Scientist: The target is a DUF306 domain-containing protein from Sphingomonadaceae: MGSQWHFAAIDGRAPEDASAQVTFEGEHLLVQVGCNQLKGPWRMEAERLIAGPFDQTEAVCPSASWEQGNAVSALLAATPRVTVEGKRMILQSSGHTAELTRAVD

The starting minibinder is: SLEGLLKFKGAVYEAMMKYYRDKMKKAFAAGDVEAFEKASQKVHSYRVLYQKNSQALKDYLAAQ

In silico complex, binder last:
């Protein structure tokens, strides 16, 4: 069984879409953010998350939601540092930050 | 024409995404984190350009 994490903040702001989430499911990472879904391989290299290449939907949606999707995509593209403290995960790159909370289910 | 330009730019962005996506796959398999990050950021950049360009074309056609 994989682990599921809901976004609590993207660049210091609440997610525009409450369903924004990341799921670690075996060898694949699934990301729902904005109006896009990303799926691709992942692994850890030290504390850095190496994820992709992604299969990704090409949808464009309301600008605030799309901008957060782009911020998350940029964050993942920058092989972010991962910090896990209990049920909270923090993803950090030089340009973007996200905070996530582990789903109880 | 504006339509023609937008279609041409879209084709270029798509080709660049495919090129860097391939580099990304090779770097992932090789465990080359630096090469992976560089290619990954390029794929992201061209995807954003492709999406914005596709929307511009869609808006232009809808306005005709």

Colleague: Every structure and binding outcome here is a computational prediction, and none comes from an assay.

Scientist: In helix 1, binder Arg21 rests on target Pro53, hydrogen-bonds to Phe54's backbone and forms a salt bridge with Asp55. Would you expect Arg21Leu to loosen the binder's hold?

Colleague: Yes, the predicted hold loosens greatly, leaving no reliable pose. Leucine's side chain can make neither polar link, and this sequence probably has little to compensate.

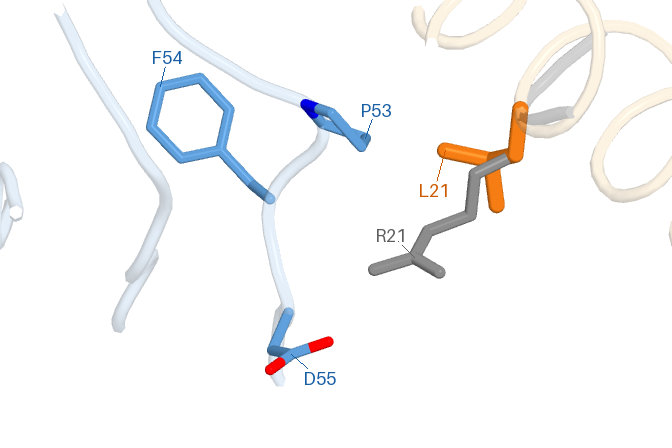
Arg21Leu overlaid on the parent's pose by target Pro53, Phe54 and Asp55, with the old side chain gray, the new orange and target residues blue. Dashes in these pictures mark polar contacts in a single prediction; a bond that most other predictions lack is treated as absent in the text.

Scientist: In helix 2, binder Phe36 covers target Ile50, Ala51, Gly52 and Thr79, while binder Ser40 hydrogen-bonds to target Ala77's backbone. Would ordering Phe36Ile/Ser40Pro give me a better binder?

Colleague: No, a far worse one is predicted, with no dependable placement. Isoleucine covers less surface and proline tends to break helices, so either could be responsible.

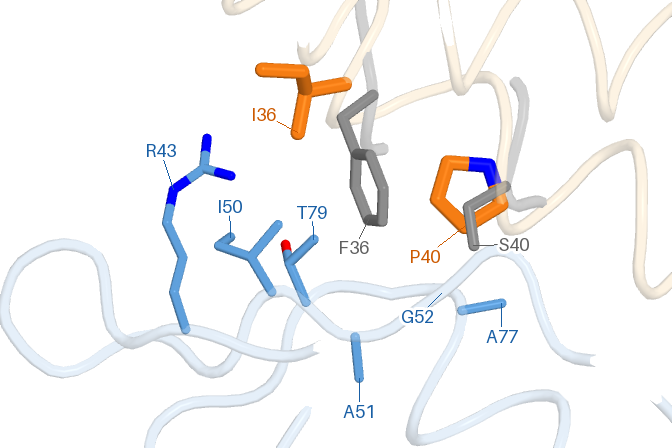
Phe36Ile/Ser40Pro overlaid on the parent's pose near target Ile50, Ala51, Ala77 and Thr79.

Scientist: Binder Arg47, in helix 2, lies against target Gln56 and hydrogen-bonds to it. Is the Arg47Trp variant a stronger binder?

Colleague: No, it's predicted to be much weaker, and its position is uncertain. A rigid, bulky ring probably cannot reproduce arginine's flexible reach toward that polar loop.

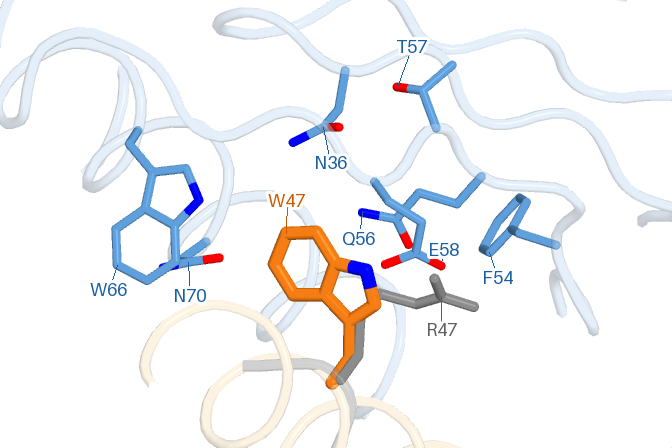
Arg47Trp overlaid on the parent's pose near target Gln56, Thr57 and Glu58.

Scientist: Binder Glu37 pairs with target Arg48, touches Ala78 and hydrogen-bonds to Thr79. Binder Arg47 holds target Gln56, and binder Tyr50 grazes target Glu58. Weaker or stronger: the binder with Glu37Asp/Arg47Pro/Tyr50Gln?

Colleague: Far weaker in the prediction, with no convincing complex. Proline may distort helix 2 and aspartate may fall short of its partners, but these mutations can't be judged separately.

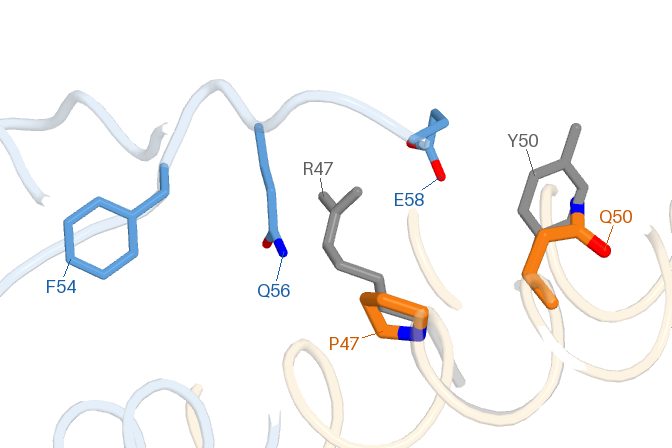
Arg47Pro and Tyr50Gln overlaid on the parent's pose by target Phe54, Gln56 and Glu58.

Scientist: Back to binder Phe36, over target Ile50, Ala51, Gly52 and Thr79. Would you expect Phe36Leu alone to loosen the hold?

Colleague: Yes, sharply, by prediction, and no trustworthy pose remains. Hydrophobicity alone seems insufficient: the small target residues there probably leave a surface that suits a broad, flat ring.

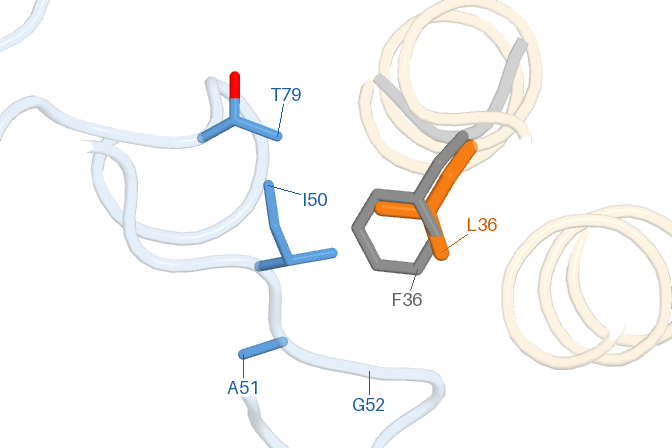
Phe36Leu with target Ile50, Ala51, Gly52 and Thr79.

Scientist: Binder Arg21 and Glu37 pair with target Asp55 and Arg48 respectively, and binder Lys52 leans on target Trp66. Would ordering Arg21His/Glu37Arg/Lys52Arg give me a better binder?

Colleague: No, the expectation is a much worse binder with no clear pose. Both salt bridges are probably lost, though no one mutation can take the blame.

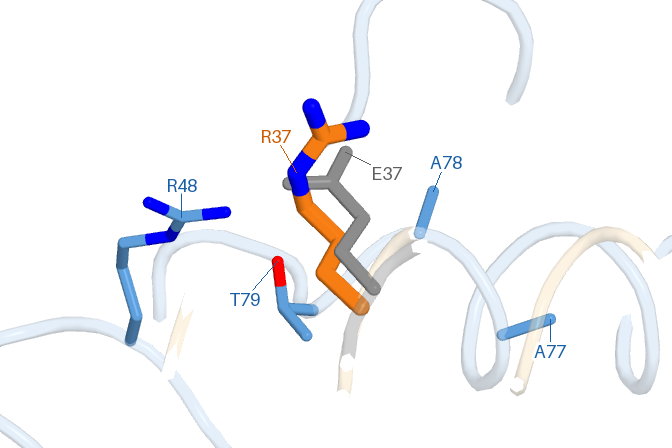
Glu37Arg overlaid on the parent's pose by target Arg48, Ala78 and Thr79.

Scientist: Binder Lys25 touches target Pro53. Binder Phe28 lies across target Pro41, Trp42, Arg43 and Ile50, its backbone hydrogen-bonding to Arg43, and binder Gln51 hydrogen-bonds to target Trp66. Is Lys25Leu/Phe28Met/Gln51Ile a stronger binder?

Colleague: No, it's computed to be far weaker and can't be placed reliably. Losing the ring at 28 or the polar group at 51 could each explain that.

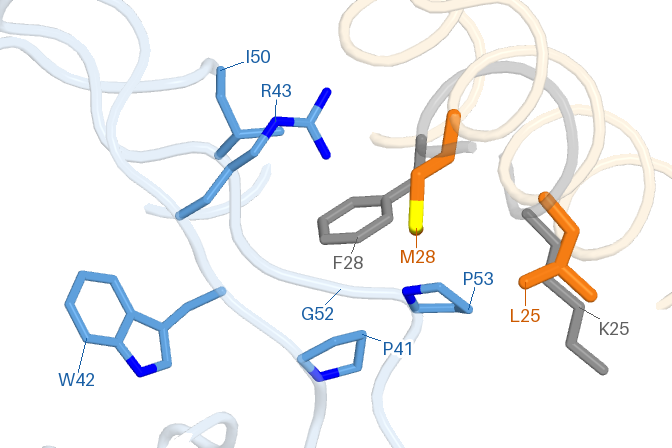
Phe28Met and Lys25Leu overlaid on the parent's pose by target Pro41, Trp42, Arg43, Ile50 and Pro53.

Scientist: Take binder Glu37 by itself, with its links to target Arg48 and Thr79. Weaker or stronger: the binder with Glu37Arg?

Colleague: Much weaker, as modelled, with the docking unresolved. The charge reversal suffices on its own, plausibly by putting a positive group near target Arg48 and removing the acceptor for Thr79's hydroxyl.

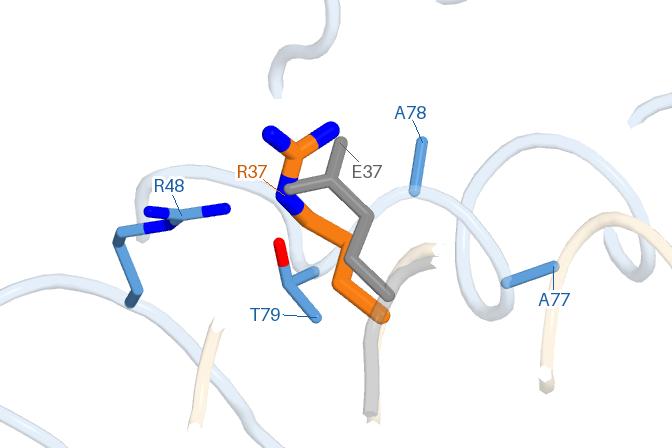
Glu37Arg overlaid on the parent's pose with target Arg48, Ala77, Ala78 and Thr79.

Scientist: Binder Phe28 covers the target strands around Trp42 and Ile50, while binder Glu37 and Arg47 hydrogen-bond to target Thr79 and Gln56. Would you expect Phe28Met/Glu37Ser/Arg47Ser to loosen the hold?

Colleague: Yes, the computed hold loosens drastically, and no credible pose emerges. The serines are probably too short to reach those partners, and the ring is gone too, so the causes are entangled.

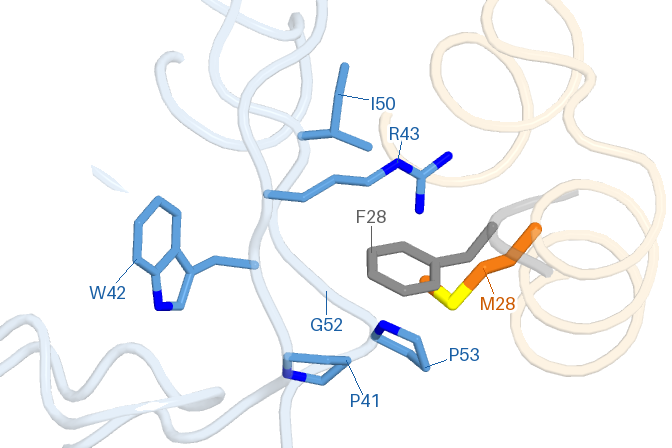
Phe28Met overlaid on the parent's pose near target Pro41, Trp42, Arg43 and Ile50.

Scientist: Binder Met24, in helix 1, sits against target Gly52 and Pro53. Would ordering Met24Gln give me a better binder?

Colleague: Yes, a better binder is predicted, and it becomes the parent sequence. Gln24 touches Pro53 but not Gly52, and binder Ser40 loses its hydrogen bond to target Ala77. Those contacts don't explain the gain.

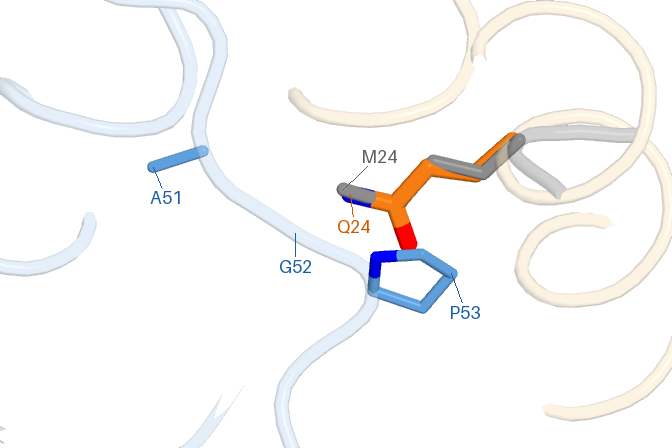
Met24Gln with target Ala51, Gly52 and Pro53.

Scientist: Binder Lys52, further along helix 2, lies against target Trp66. Is the Lys52Ala variant a stronger binder?

Colleague: No, it's predicted to bind about as well, so the parent sequence stays. Alanine only brushes Trp66, which suggests that the lysine's contact contributes little.

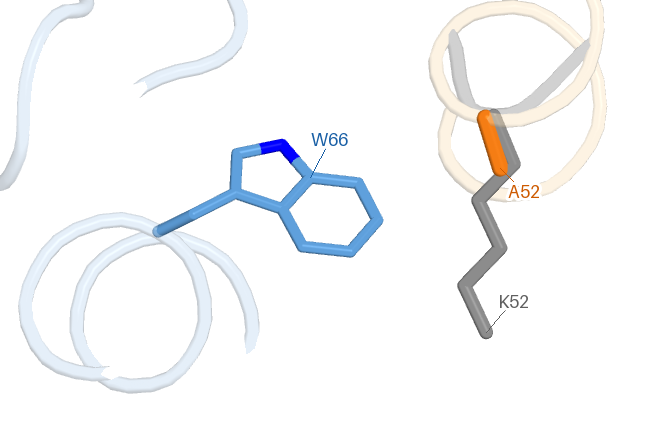
Lys52Ala beside target Trp66.

Scientist: Binder Arg21 now touches target Pro53 and pairs with Asp55. Binder Gln41 rests on target Ala77, and binder Gln55 skims target Val60. Weaker or stronger: the binder with Arg21Leu/Gln41Asn/Gln55Lys?

Colleague: Stronger in the prediction, making this the parent sequence. Leu21 lightly meets target Pro53 and Phe54, and Asn41 grazes Ala77 and Ala78. Lys55 settles against target Val60, and binder Ser40 regains its hydrogen bond.

Arg21Leu alone was very damaging in the starting sequence, so its effect evidently depends on context. Gln24 or the new Val60 contact might compensate, but nothing isolates the cause.

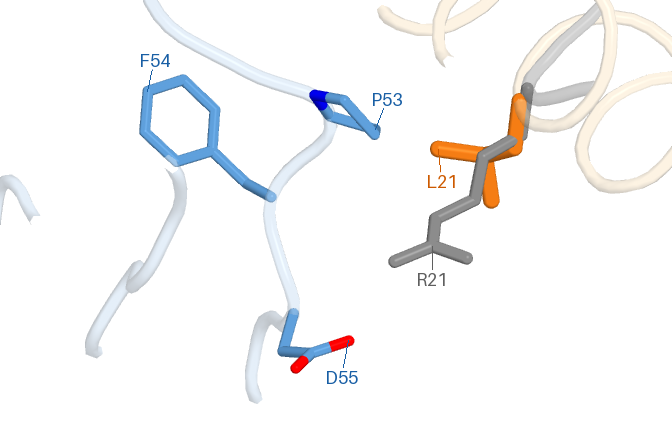
Arg21Leu with target Pro53, Phe54 and Asp55.

Scientist: Binder Ala11, in helix 1, has no steady target contact, while binder Phe28 spans target Pro41, Trp42, Arg43 and Ile50. Would you expect Ala11Glu/Phe28Glu to loosen the hold?

Colleague: Yes, a severe loosening is predicted, without a settled pose. Putting a charge on that largely nonpolar patch is the likelier cause, although Ala11Glu isn't tested separately.

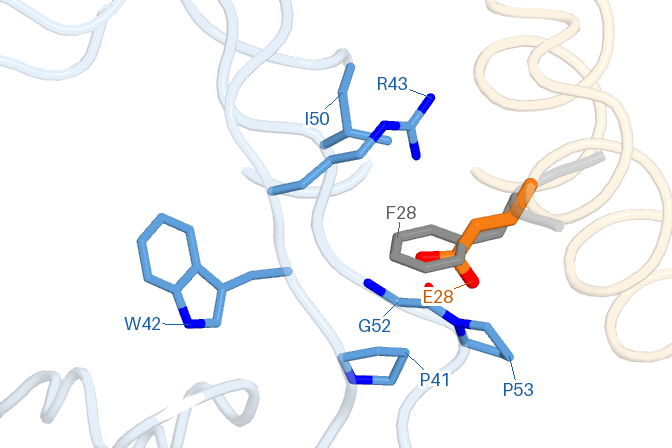
Phe28Glu overlaid on the parent's pose by target Pro41, Trp42, Arg43 and Ile50.

Scientist: Binder Gln24 touches target Pro53. Binder Arg47 now has a salt bridge to target Glu58 besides its Gln56 bond, and binder Gln51 hydrogen-bonds to target Glu58 and Trp66. Would ordering Gln24Arg/Arg47Leu/Gln51Asn give me a better binder?

Colleague: No, it's modelled as far worse, with its placement in doubt. Leucine lacks the charge and asparagine has less reach, so the network around Glu58 may unravel. Arg24 could also contribute.

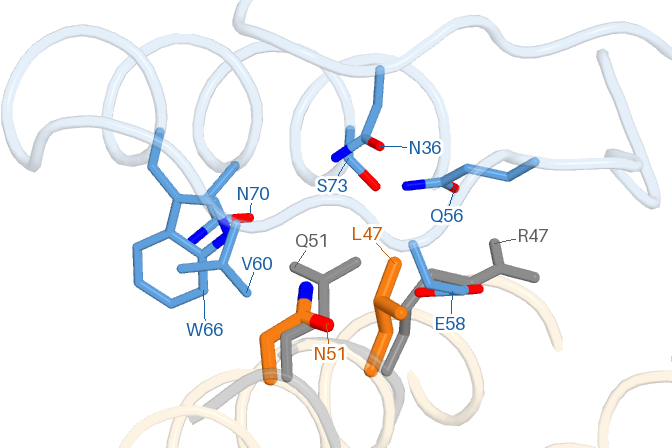
Gln51Asn and Arg47Leu overlaid on the parent's pose near target Gln56, Glu58 and Trp66.

Scientist: Again, binder Gln24 meets target Pro53, and binder Arg47 links target Gln56 and Glu58. Is Gln24Leu/Arg47His a stronger binder?

Colleague: No, it's expected to be much weaker, with no well-defined complex. Histidine is shorter and mostly neutral, probably a poor partner for Glu58, but Leu24's share is unknown.

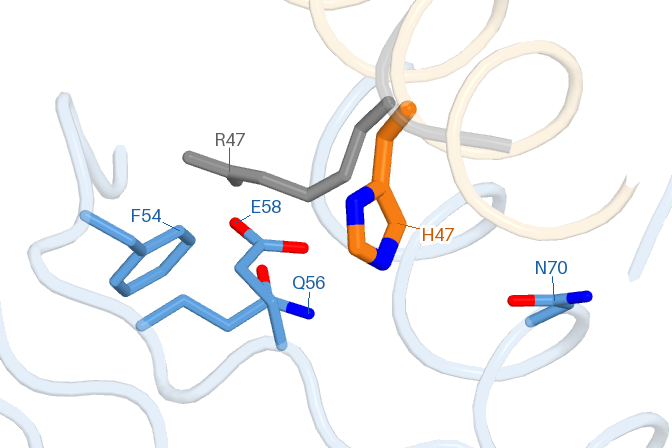
Arg47His overlaid on the parent's pose by target Phe54, Gln56 and Glu58.

Scientist: Binder Gln24 and Lys25 both touch target Pro53, while binder Asn41 just reaches target Ala77 and Ala78. Weaker or stronger: the binder with Gln24Lys/Lys25Ile/Asn41Leu?

Colleague: Far weaker by prediction, and the pose is unreliable. Lysine and branched isoleucine may fit badly around Pro53, but the old contacts don't single out a cause.

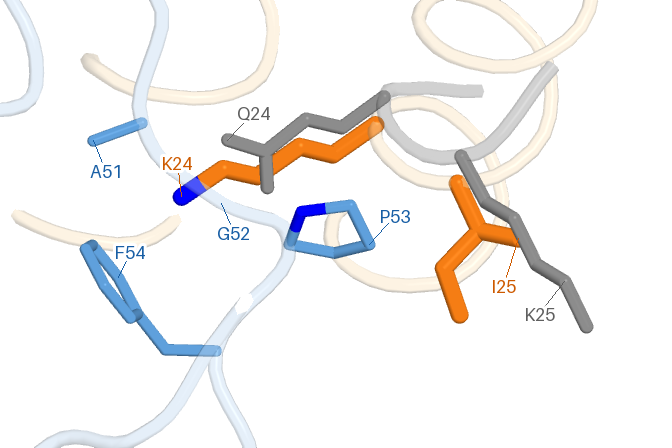
Gln24Lys and Lys25Ile with target Ala51, Gly52, Pro53 and Phe54.

Scientist: Binder Ser40 touches target Ala77 and hydrogen-bonds to its backbone. Binder Lys42, also in helix 2, makes no lasting target contact. Would you expect Ser40Ala/Lys42Glu to loosen the hold?

Colleague: No, the predicted hold tightens, and this becomes the parent sequence. Ala40 still nestles against Ala77, Glu42 stays clear of the target, and binder Tyr50 gains contact with target Glu58. The serine's hydrogen bond appears dispensable. Alanine may steady the helix, or Glu42 may improve the charge balance; the credit can't be divided.

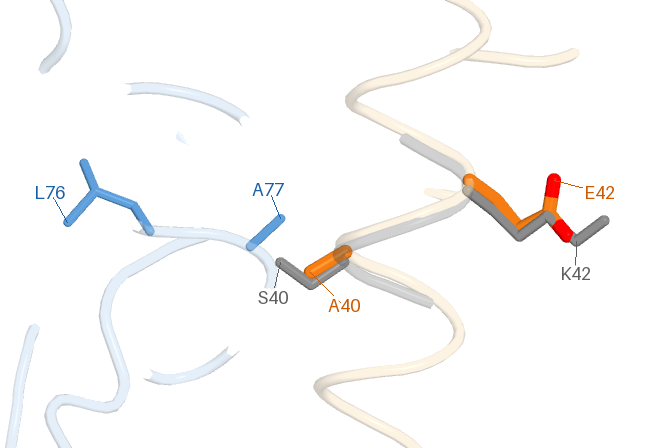
Ser40Ala/Lys42Glu with target Leu76 and Ala77.

Scientist: Binder Glu37 touches target Ala78 and hydrogen-bonds to Thr79, binder Arg47 holds target Gln56 and Glu58, and binder Ser54 has no steady target contact. Would ordering Glu37Lys/Arg47Tyr/Ser54Ala give me a better binder?

Colleague: No, a far worse binder is predicted. Lys37 touches Thr79 without the hydrogen bond, and Tyr47 meets target Ala59 instead of Gln56 and Glu58. Binder Tyr50 and Gln51 lose their links to Glu58, and binder Lys52 leaves target Trp66. Arg47 may organize that end of the interface, though this candidate doesn't isolate its role.

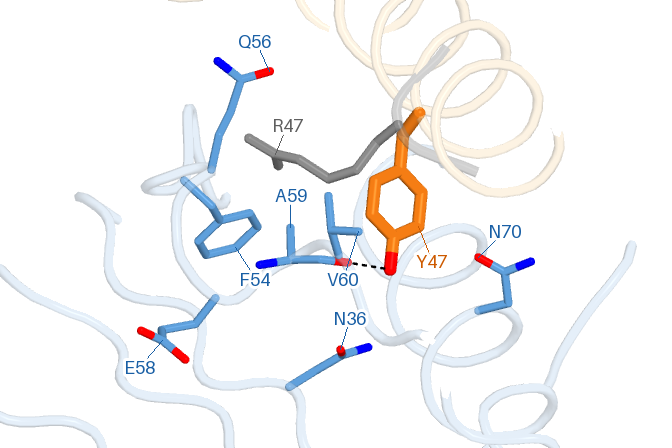
Arg47Tyr with target Gln56, Glu58, Ala59 and Val60.

Scientist: Which design comes out best overall?

Colleague: The one carrying Arg21Leu/Met24Gln/Ser40Ala/Gln41Asn/Lys42Glu/Gln55Lys. It is predicted to bind far better than the start, with a confidently modelled interface.

Its sequence is: SLEGLLKFKGAVYEAMMKYYLDKQKKAFAAGDVEAFEKAANEVHSYRVLYQKNSKALKDYLAAQ

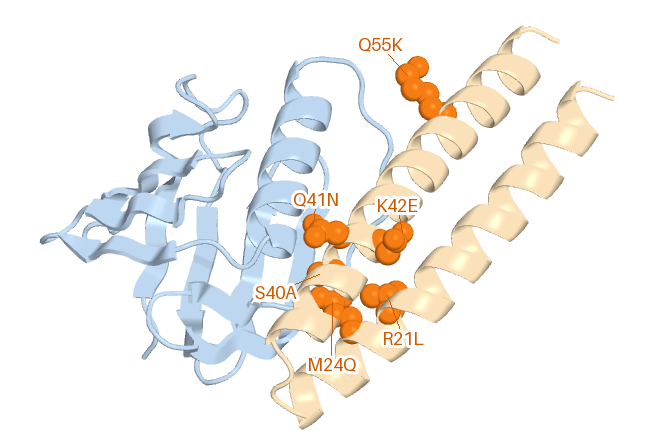
The final complex, with the target pale blue, the binder pale orange and side chains that differ from the start as orange spheres.

Scientist: What does this target want from a binder?

Colleague: The predictions favor aromatic rings at binder positions 28 and 36, with Phe28 over target Pro41, Trp42, Arg43 and Ile50, and Phe36 over Ile50, Ala51, Gly52 and Thr79. The evidence is clearest at 36, where even leucine falls short.

They also favor long polar side chains on helix 2: Glu37 for target Thr79, Arg47 for Gln56 and Glu58, and Gln51 for Glu58 and Trp66, though 51 only changes alongside other positions. Binder Val33 against target Glu45 and Ile50, and His44 bonded to target Ser73, belong to the interface but are untested.

Beside target Pro53, glutamine is preferred to methionine at binder position 24. Small Ala40 against target Ala77 and Lys55 against target Val60 both arrive in favorable combinations. Position 52 tolerates alanine, and leucine at 21 depends on its context.

The predictions argue against giving up either ring, placing a positive charge at 37, or replacing Arg47. Proline within helix 2 is also best avoided, on general chemistry and because both candidates containing it fare poorly.